Researcher: The target is the YebG protein: MGVKALYYSERDGLDMALKNPDKMLFSSKAEADARDKVLELSEEITTFLQRKVGGLSEELAEQCALAIAEEKDLFTKAMKKPELLNETVEAE

The starting binder is an antibody Fv: VH: EVQLVQSGAEVKKPGESLKISCKGSGYTSRYQVFGWVRQMPGKGLEWMGIIILQISEIRYSPSFQGQVTISADKSITTAYLQWSSLKASDTAMYYCARQRGMILGAYWGQGTLVTVSS VL: DIVMTQTPLSSPVTLGQPASISCRSSQSLYFKFYGNLLSWLQQRPGQPPRLLIYDASNRFSGVPDRFSGSGAGTDFTLKISRVEAEDVGVYYCMQTITLPVTFGGGTKVEIK

A model of the two together, with the target as the first chain:
């Protein structure tokens, strides 16, 4: 049990990662890289939505983009089975 | 349910040391973030600092840096606030607060009244 | 440090009437993808603070729908649509976009 390292995406920033470590602070570089790629995808989806949807504010586009990007595996599957997006989950 | 239970009220004299505690329960997560907040009599709220229990990562508000010590014992899910030498101006109510996901200050302890008088 | 300015300092109100509290920050509270990181707290007399609103407009669990938050960037508002006796207390805005966390000076709501 030597030195331990913790990782975060610079797109989130250290201050935010320290306030929300469950979502933004990781024990492996691979996890932090994956988070960073979700945020990168969110930026691209934001740009895409603003180009395709007239009058869409940047703020709303960003919220939509993150919601999609954080569920990218679900969305990928839903390309073939759209009903997967809205499968109801009972209140936990 | 999430509960934050703080140690009891304290009456102290200037120059004495003090360590107060905040014990959390009912919340299981990889990391647990506790904050300390001061409320001087008749005044508003002041954030003192935060700690991530599991790694003892601490961030003080600048006005409290060097004035108090924040620490933790993760084995009993407890955060501490400590003074090495109390001043009369430390008389206040002290709250601990806790996050839920992105929501900092989602849960609050009952408060610990500290009275410092000669 | 982000300075949070609340108005009014005191808001005496008749039971059943609305109340409105303003909070202005010295910097934008917008955090990309997550929105405006502004919370509203209620502190009833003799009690610890209680979270009412997070992310500018989201009611926390158990908070009555007569409480609503709005605003963006640097200007935010908390509204109580119909003030009840239990709403007496001090209300604080709180920013969590940067460390240190900072609060507004508080607004006392009281029944006149």
């Amino acid at each position: 049990m030597g030195v331990k390292a913790l990782y975060y995406s610079e797109r989130d920033g250290l201050d935010m990662a320290l306030k929300n470590p469950d979502k933004m602070l990781f024990s492996s570089k691979a996890e932090a890289d994956a988070r960073d790629k979700v945020l990168e995808l969110s930026e691209e989806i934001t740009t895409f939505l603003q180009r395709k949807v007239g009058g869409l504010s940047e703020e709303l586009a960003e919220q939509c983009a993150l919601a999609i990007a954080e569920e990218k595996d679900l969305f990928t599957k839903a390309m073939k089975k759209p009903e997967l997006l809205n499968e109801t989950v009972e209140a936990e | 349910e999430v509960q934050l239970v703080q140690s009891g009220a304290e009456v102290k004299k200037p120059g004495e040391s003090l360590k107060i505690s905040c014990k959390g329960s009912g919340y299981t997560s990889r990391y647990q973030v506790f904050g300390w907040v001061r409320q001087m009599p008749g005044k508003g709220l002041e954030w003192m600092g935060i700690i991530i229990l599991q790694i003892s990562e601490i961030r003080y508000s600048p006005s409290f840096q060097g004035q108090v010590t924040i620490s933790a014992d993760k084995s009993i899910t407890t955060a501490y606030l400590q003074w090495s030498s109390l001043k009369a101006s430390d008389t206040a109510m002290y709250y601990c607060a806790r996050q839920r996901g992105m929501i900092l200050g989602a849960y609050w302890g009952q408060g610990t009244l500290v009275t410092v008088s000669s | 440090d982000i300075v949070m300015t609340q108005t009014p300092l005191s808001s005496p109100v008749t039971l059943g009437q609305p109340a409105s509290i303003s909070c202005r920050s010295s910097q934008s509270l917008y955090f990309k993808f997550y929105g405006n990181l502004l919370s509203w707290l209620q502190q009833r007399p003799g009690q610890p603070p209680r979270l009412l609103i997070y992310d500018a407009s989201n009611r926390f669990s158990g908070v009555p729908d007569r409480f609503s938050g709005s605003g963006a960037g640097t200007d935010f508002t908390l509204k109580i649509s119909r003030v009840e006796a239990e709403d007496v207390g001090v209300y604080y805005c709180m920013q969590t976009i940067t460390l240190p966390v900072t609060f507004g000076g508080g607004t006392k709501v009281e029944i006149k």

Where do they meet?

Modeller: These structures and outcomes are all computed predictions, unchecked by experiment. Numbering is sequential along each chain; HC and LC mark the binder's heavy and light chains, and unlabelled residues are YebG's.

The HC loops cover Leu18 through Leu25, with HC Tyr31, HC Val33 and HC Ile52 around Pro21. Both CDR3 loops meet Lys19. LC CDR1 reaches Met16 and an acidic helical surface bearing Glu43, Glu59 and Glu62.

Researcher: How would you classify the first step, HC p.Arg59Tyr/LC p.Lys32Asn/LC p.Thr96Val: enhancing, neutral or detrimental?

Modeller: Detrimental to predicted affinity, so the starting design remains the current lead. HC Tyr59 loses the arginine's contact with Leu18, and LC Asn32 only grazes Glu62, where lysine's length and charge may fit better. LC Val96 keeps the backbone hydrogen bond to Lys19.

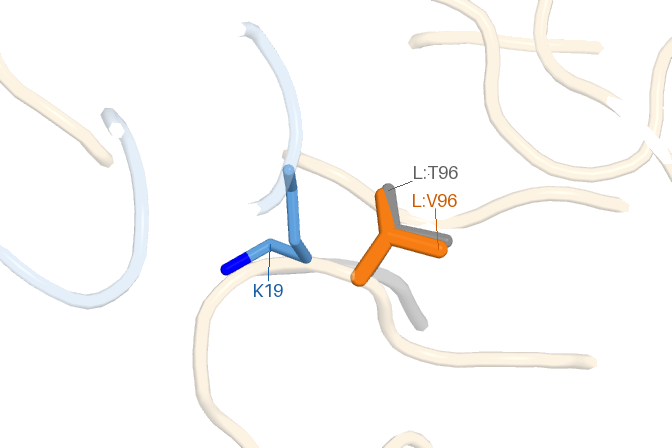
LC p.Thr96Val beside Lys19, with the old side chain gray, the new one orange and target residues blue. Throughout, dashed lines are the polar contacts of just the one model drawn; the text goes by what most predictions agree on, which may be fewer bonds.

Researcher: How does HC p.Arg30Lys/LC p.Tyr30Phe affect the favourability of binding?

Modeller: It is predicted to be essentially unaffected, and neither mutation is kept. HC Lys30 retains its backbone bond to Asp22 but loses arginine's hydrogen bonds to the target backbone. LC Phe30, lacking the hydroxyl, lets go of Glu62. Those bonds appear dispensable.

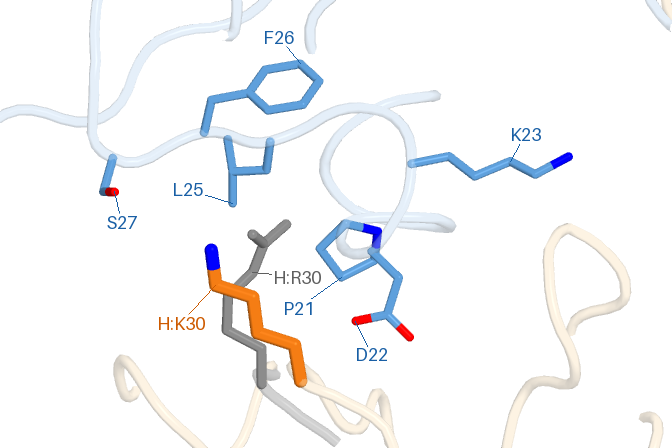
HC p.Arg30Lys near Pro21, Asp22 and Leu25.

Researcher: Does HC p.Tyr31Val/HC p.Ile52Trp make the binder stick better?

Modeller: No, predicted binding is far worse, and the pair is dropped. Originally HC Tyr31 lies against Pro21, Asp22 and Leu25, and HC Ile52 against Leu18 and Pro21. The variant cannot be placed reliably, so a spoiled fit around Pro21 is only a guess.

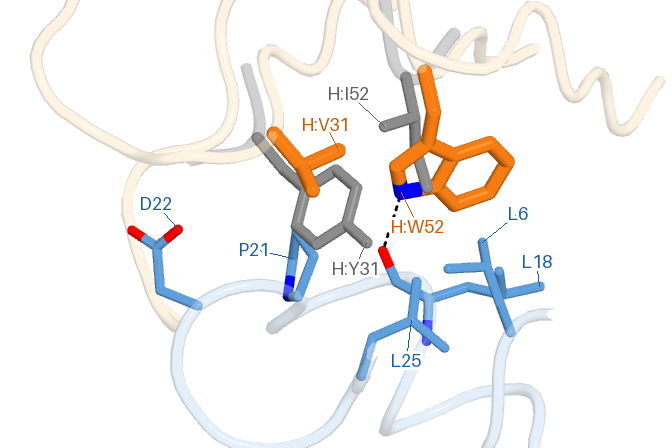
HC p.Tyr31Val/HC p.Ile52Trp near Leu18, Pro21, Asp22 and Leu25.

Researcher: How would binding shift with LC p.Thr96Asp?

Modeller: It is predicted to strengthen, making this the current lead. Aspartate keeps threonine's backbone hydrogen bond to Lys19 and adds packing and a salt bridge with it. This mutation comes alone, so the gain is its own, probably through pairing a carboxylate with the positive lysine.

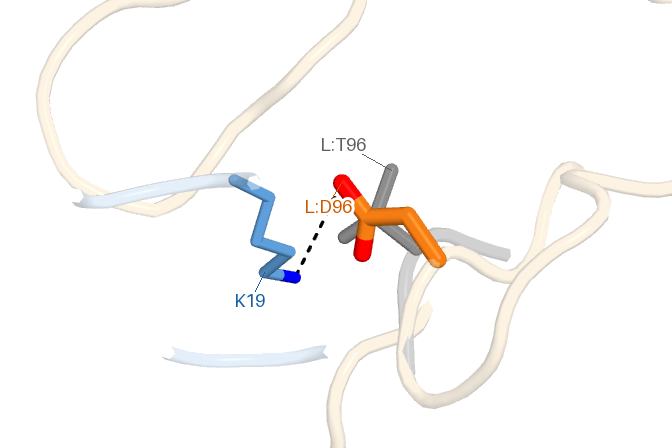
LC p.Thr96Asp beside Lys19.

Researcher: If the current lead acquires HC p.Ile52Phe/HC p.Met102Ser, which way does binding move?

Modeller: Sharply downward in the prediction, so neither is kept. HC Phe52 holds Leu18 but loses Pro21. HC Met102 spans Met16, Asn20 and Met24, whereas the small, polar serine reaches only Asn20. Lost hydrophobic packing plausibly outweighs a new salt bridge from HC Arg59 to Asp15.

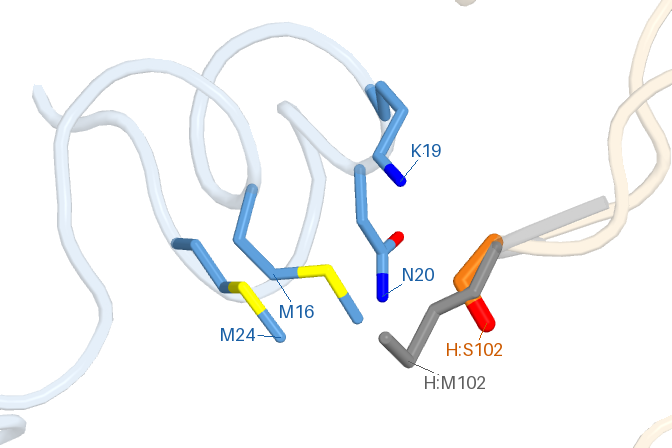
HC p.Met102Ser among Met16, Lys19, Asn20 and Met24.

Researcher: Would HC p.Tyr27Phe/HC p.Ile52Met/HC p.Met102Pro be preferred over the current lead?

Modeller: No, the current lead is expected to bind better and stays. HC position 27 has no stable contact either way, and HC Met52 keeps isoleucine's partners while adding Leu25. HC Pro102 retains the backbone bond to Lys19 but, like serine, loses Met16 and Met24, which makes it the likelier cause.

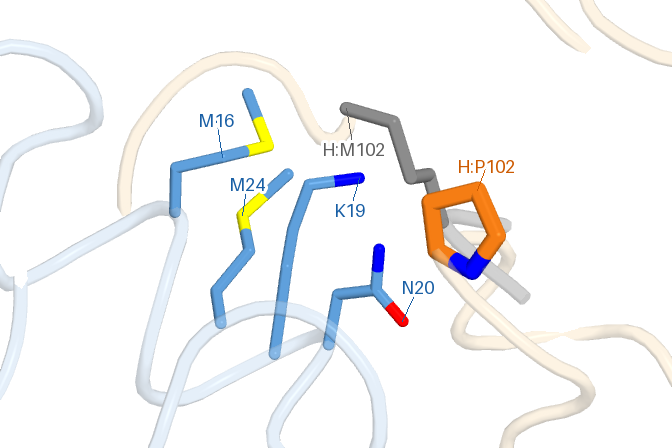
HC p.Met102Pro among Met16, Lys19, Asn20 and Met24.

Researcher: Is HC p.Gln32Asn/HC p.Gln54Glu/HC p.Gly105Asp enhancing, neutral or detrimental?

Modeller: Neutral for computed affinity, and it is not carried forward. None of these positions steadily engages YebG before or after, so the added charges presumably find no partner.

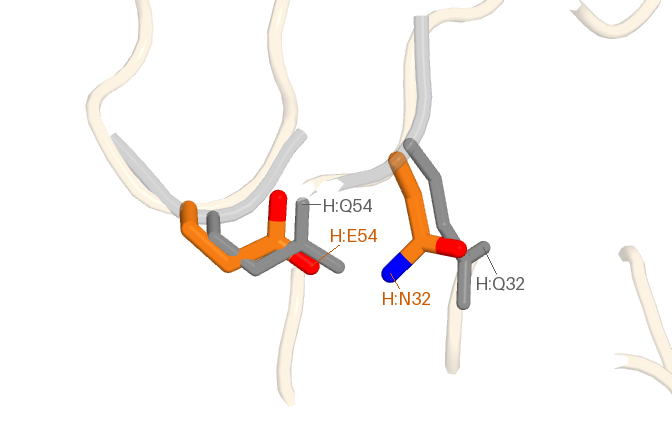
HC p.Gln32Asn/HC p.Gln54Glu, with no target residue close enough to draw.

Researcher: What does HC p.Gln99Tyr/LC p.Tyr34Ala do to the favourability of binding?

Modeller: It stays about level as modelled, so the current lead stands. LC Ala34 gives up tyrosine's packing against Met24 and Leu66 and its hydrogen bond to Arg35. HC Tyr99, however, rests on Lys19, which glutamine only brushes, and LC Lys32 gains a salt bridge to Glu58. Gains and losses may cancel.

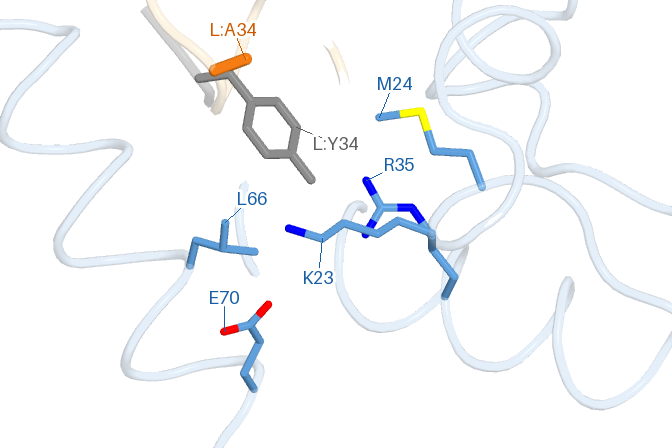
LC p.Tyr34Ala near Met24, Arg35 and Leu66.

Researcher: Does HC p.Arg100Asp/LC p.Tyr30His/LC p.Leu37Gln help the binder stick?

Modeller: Yes, predicted binding improves, and all three enter the current lead. LC Gln37 keeps leucine's contact with Met16 while its polar amide offers Lys19 a hydrogen bond. LC His30 still bonds to Glu62, without tyrosine's packing. HC position 100 makes no lasting contact, though an acid might suit the surroundings of Lys19. No single mutation can take the credit.

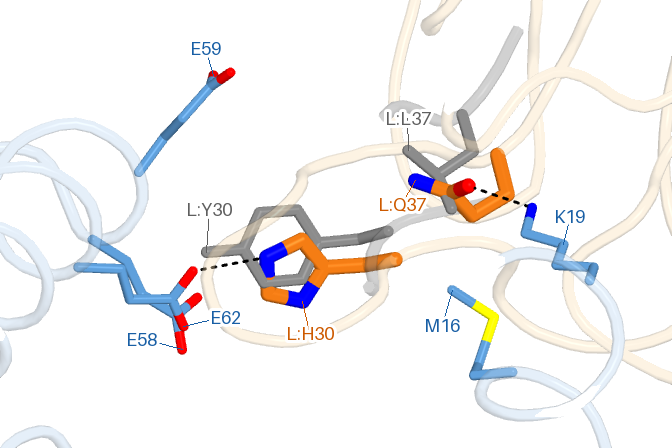
LC p.Tyr30His/LC p.Leu37Gln near Met16, Lys19, Glu59 and Glu62.

Researcher: How would binding shift with HC p.Arg30His/LC p.Gln37Trp?

Modeller: It is predicted to weaken, so both are discarded. HC His30 loses the backbone bond to Asp22. LC Trp37 lies against Met16 and Asn20 but forfeits the hydrogen bond to Lys19, and HC Met102 and HC Leu104 lose their hold on that lysine too. The bulky ring may crowd the site.

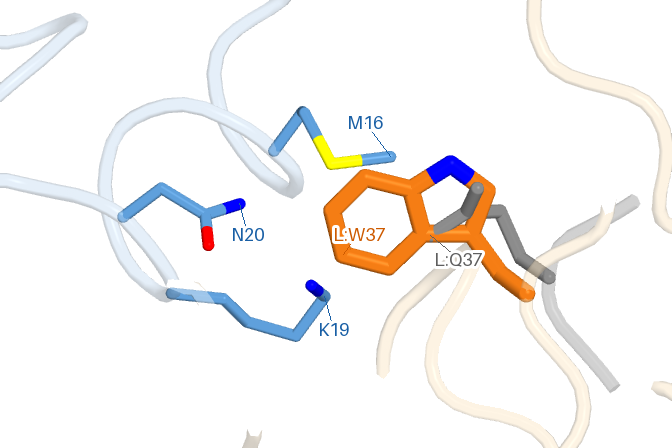
LC p.Gln37Trp beside Met16, Lys19 and Asn20.

Researcher: Suppose the current lead takes on HC p.Ile52Phe/LC p.Tyr34Trp/LC p.Thr98Leu. Where does binding go?

Modeller: Far downward, by prediction, and the current lead is unchanged. HC Phe52 again loses Pro21, suggesting that a rigid ring fits poorly there. LC Trp34 keeps Met24 but loses Leu66 and the bond to Arg35. LC position 98 only skims Asp15 either way.

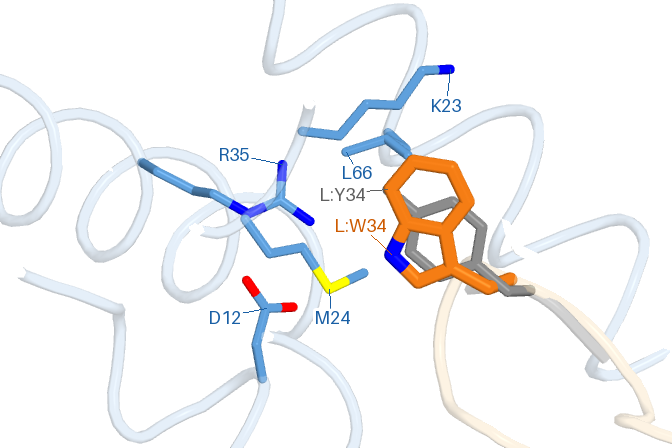
LC p.Tyr34Trp near Met24, Arg35 and Leu66.

Researcher: Would LC p.Lys32His/LC p.Phe33Arg/LC p.Leu99Lys be preferred for engaging YebG?

Modeller: No, the current lead has better modelled binding and is retained. LC Arg33 forms salt bridges with Asp12 and Glu43 but sheds phenylalanine's packing against Ser42, Glu43 and Glu62. LC His32 loosens contact with Glu62, while LC Lys99 keeps Asp15. Elsewhere, HC contacts with Leu18 and Lys19 are lost, and the new charge pairs apparently cannot compensate.

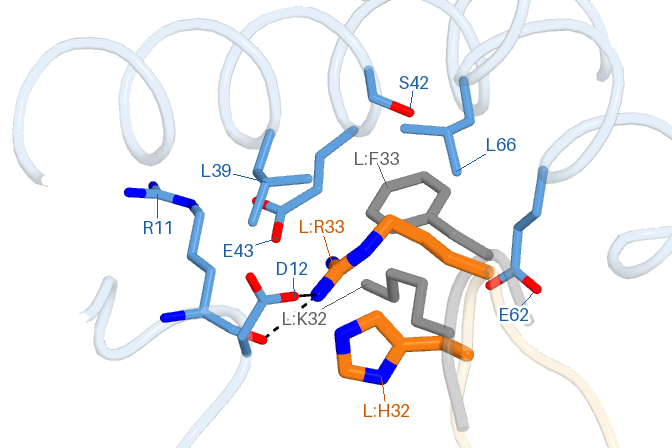
LC p.Lys32His/LC p.Phe33Arg near Arg11, Asp12, Glu43 and Glu62.

Researcher: How would you classify HC p.Ile55Val/LC p.Asp96Tyr/LC p.Ile97Tyr?

Modeller: Detrimental to predicted affinity, so it is set aside. HC Val55 still meets Leu6, and LC position 97 remains marginal. LC Tyr96 keeps the backbone bond to Lys19 but loses the salt bridge, and LC Gln37's bond to that lysine also goes. This fits the idea that Lys19 favors an acidic partner.

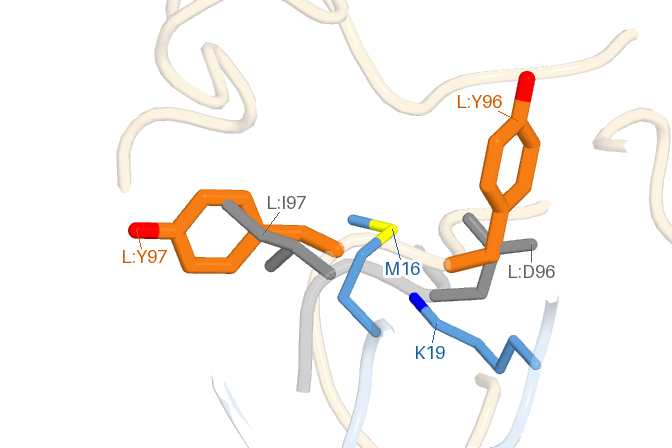
LC p.Asp96Tyr/LC p.Ile97Tyr beside Met16 and Lys19.

Researcher: How is the favourability of binding affected by HC p.Ile52Ala/HC p.Leu104Glu/LC p.His30Ser?

Modeller: It is computed to fall, and none is kept. HC Ala52 loses Leu18 and Pro21, and LC Ser30 loses Glu62, probably because both are too short. HC Glu104 scarcely reaches Lys19, which leucine lies against, so a nearby acid does not guarantee a salt bridge.

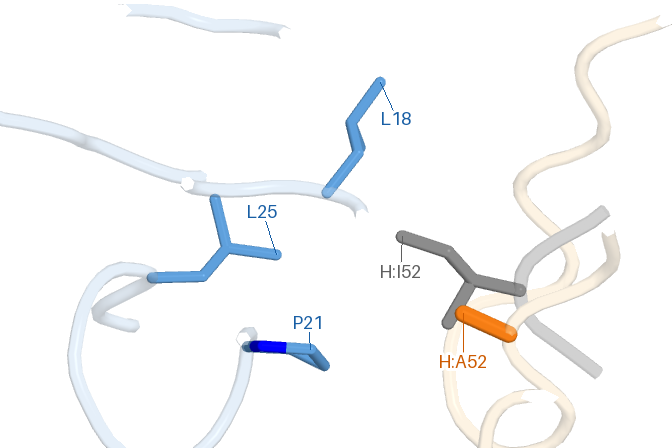
HC p.Ile52Ala near Leu18, Pro21 and Leu25.

Researcher: Does HC p.Gly105Leu/LC p.Phe31His make the binder stick better?

Modeller: Yes, predicted binding improves, and this becomes the current lead. LC His31 keeps a ring against Met16 and trades phenylalanine's packing against Asp12 for a hydrogen bond to its backbone. That polar ring may explain the gain. HC position 105 stays out of steady contact, but leucine could influence the loop's shape.

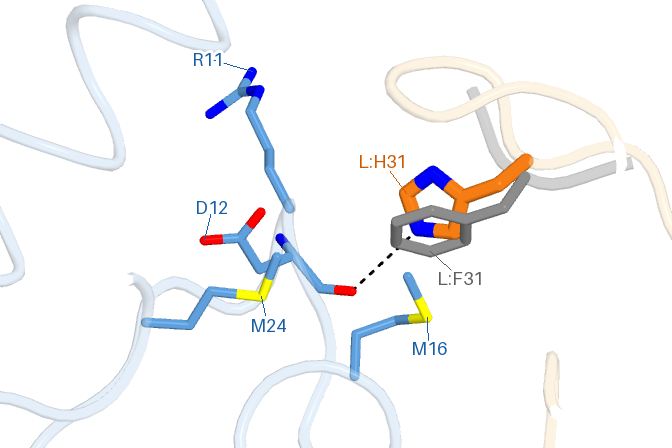
LC p.Phe31His near Arg11, Asp12, Met16 and Met24.

Researcher: How would binding shift with HC p.Gln99Asn?

Modeller: It is predicted to hardly move, so the mutation is left out. Glutamine only brushes Lys19 and Asn20. Asparagine hydrogen bonds to the Lys19 backbone, but HC Met102 loses its own bond to that residue, seemingly an even exchange.

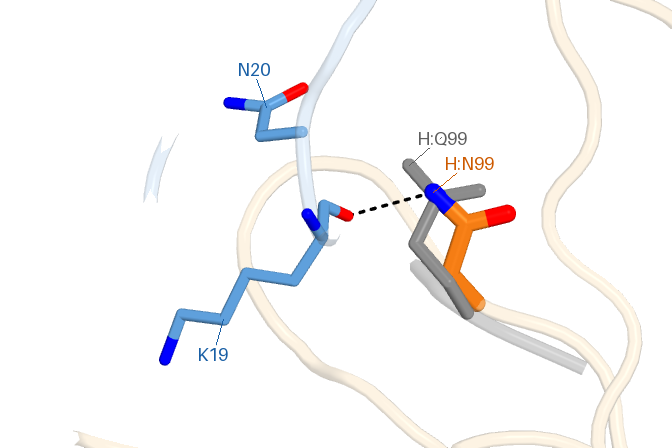
HC p.Gln99Asn beside Lys19 and Asn20.

Researcher: Which design is best overall?

Modeller: The one carrying HC p.Arg100Asp/HC p.Gly105Leu/LC p.Tyr30His/LC p.Phe31His/LC p.Leu37Gln/LC p.Thr96Asp. It is predicted to bind far better than the start, with a confidently modelled interface: VH: EVQLVQSGAEVKKPGESLKISCKGSGYTSRYQVFGWVRQMPGKGLEWMGIIILQISEIRYSPSFQGQVTISADKSITTAYLQWSSLKASDTAMYYCARQDGMILLAYWGQGTLVTVSS VL: DIVMTQTPLSSPVTLGQPASISCRSSQSLHHKFYGNQLSWLQQRPGQPPRLLIYDASNRFSGVPDRFSGSGAGTDFTLKISRVEAEDVGVYYCMQDITLPVTFGGGTKVEIK

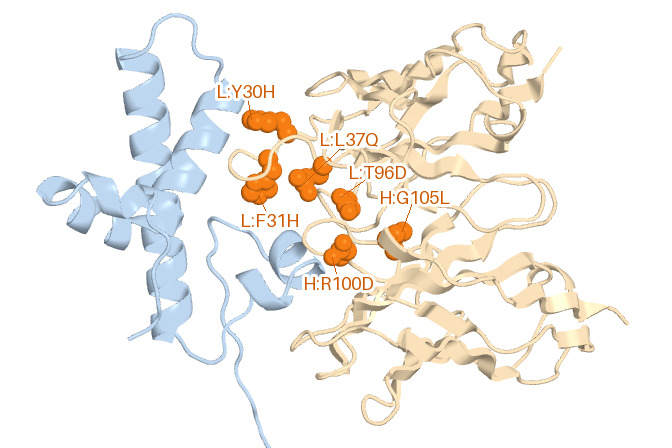
The final complex, with YebG pale blue, the binder pale orange and side chains that differ from the start as orange spheres.

Researcher: What does YebG want from a binder?

Modeller: The predictions favor surrounding Lys19, with an acid at LC 96, a hydrogen-bonding amide at LC 37 and a nonpolar side chain at HC 104. Only the acid's benefit is isolated; the rest is inferred from combined mutations.

They also favor isoleucine at HC 52 against Leu18 and Pro21, with HC Tyr31 alongside, and a long, flexible hydrophobic residue at HC 102 reaching Met16 and Met24. Histidines at LC 30 and LC 31 supply hydrogen bonds to Glu62 and Asp12, while LC Phe33 supplies packing.

They disfavor aromatic or tiny residues at HC 52, short ones at HC 102, bulky rings at LC 37 or LC 96, and salt bridges gained at the expense of packing or the hold on Lys19.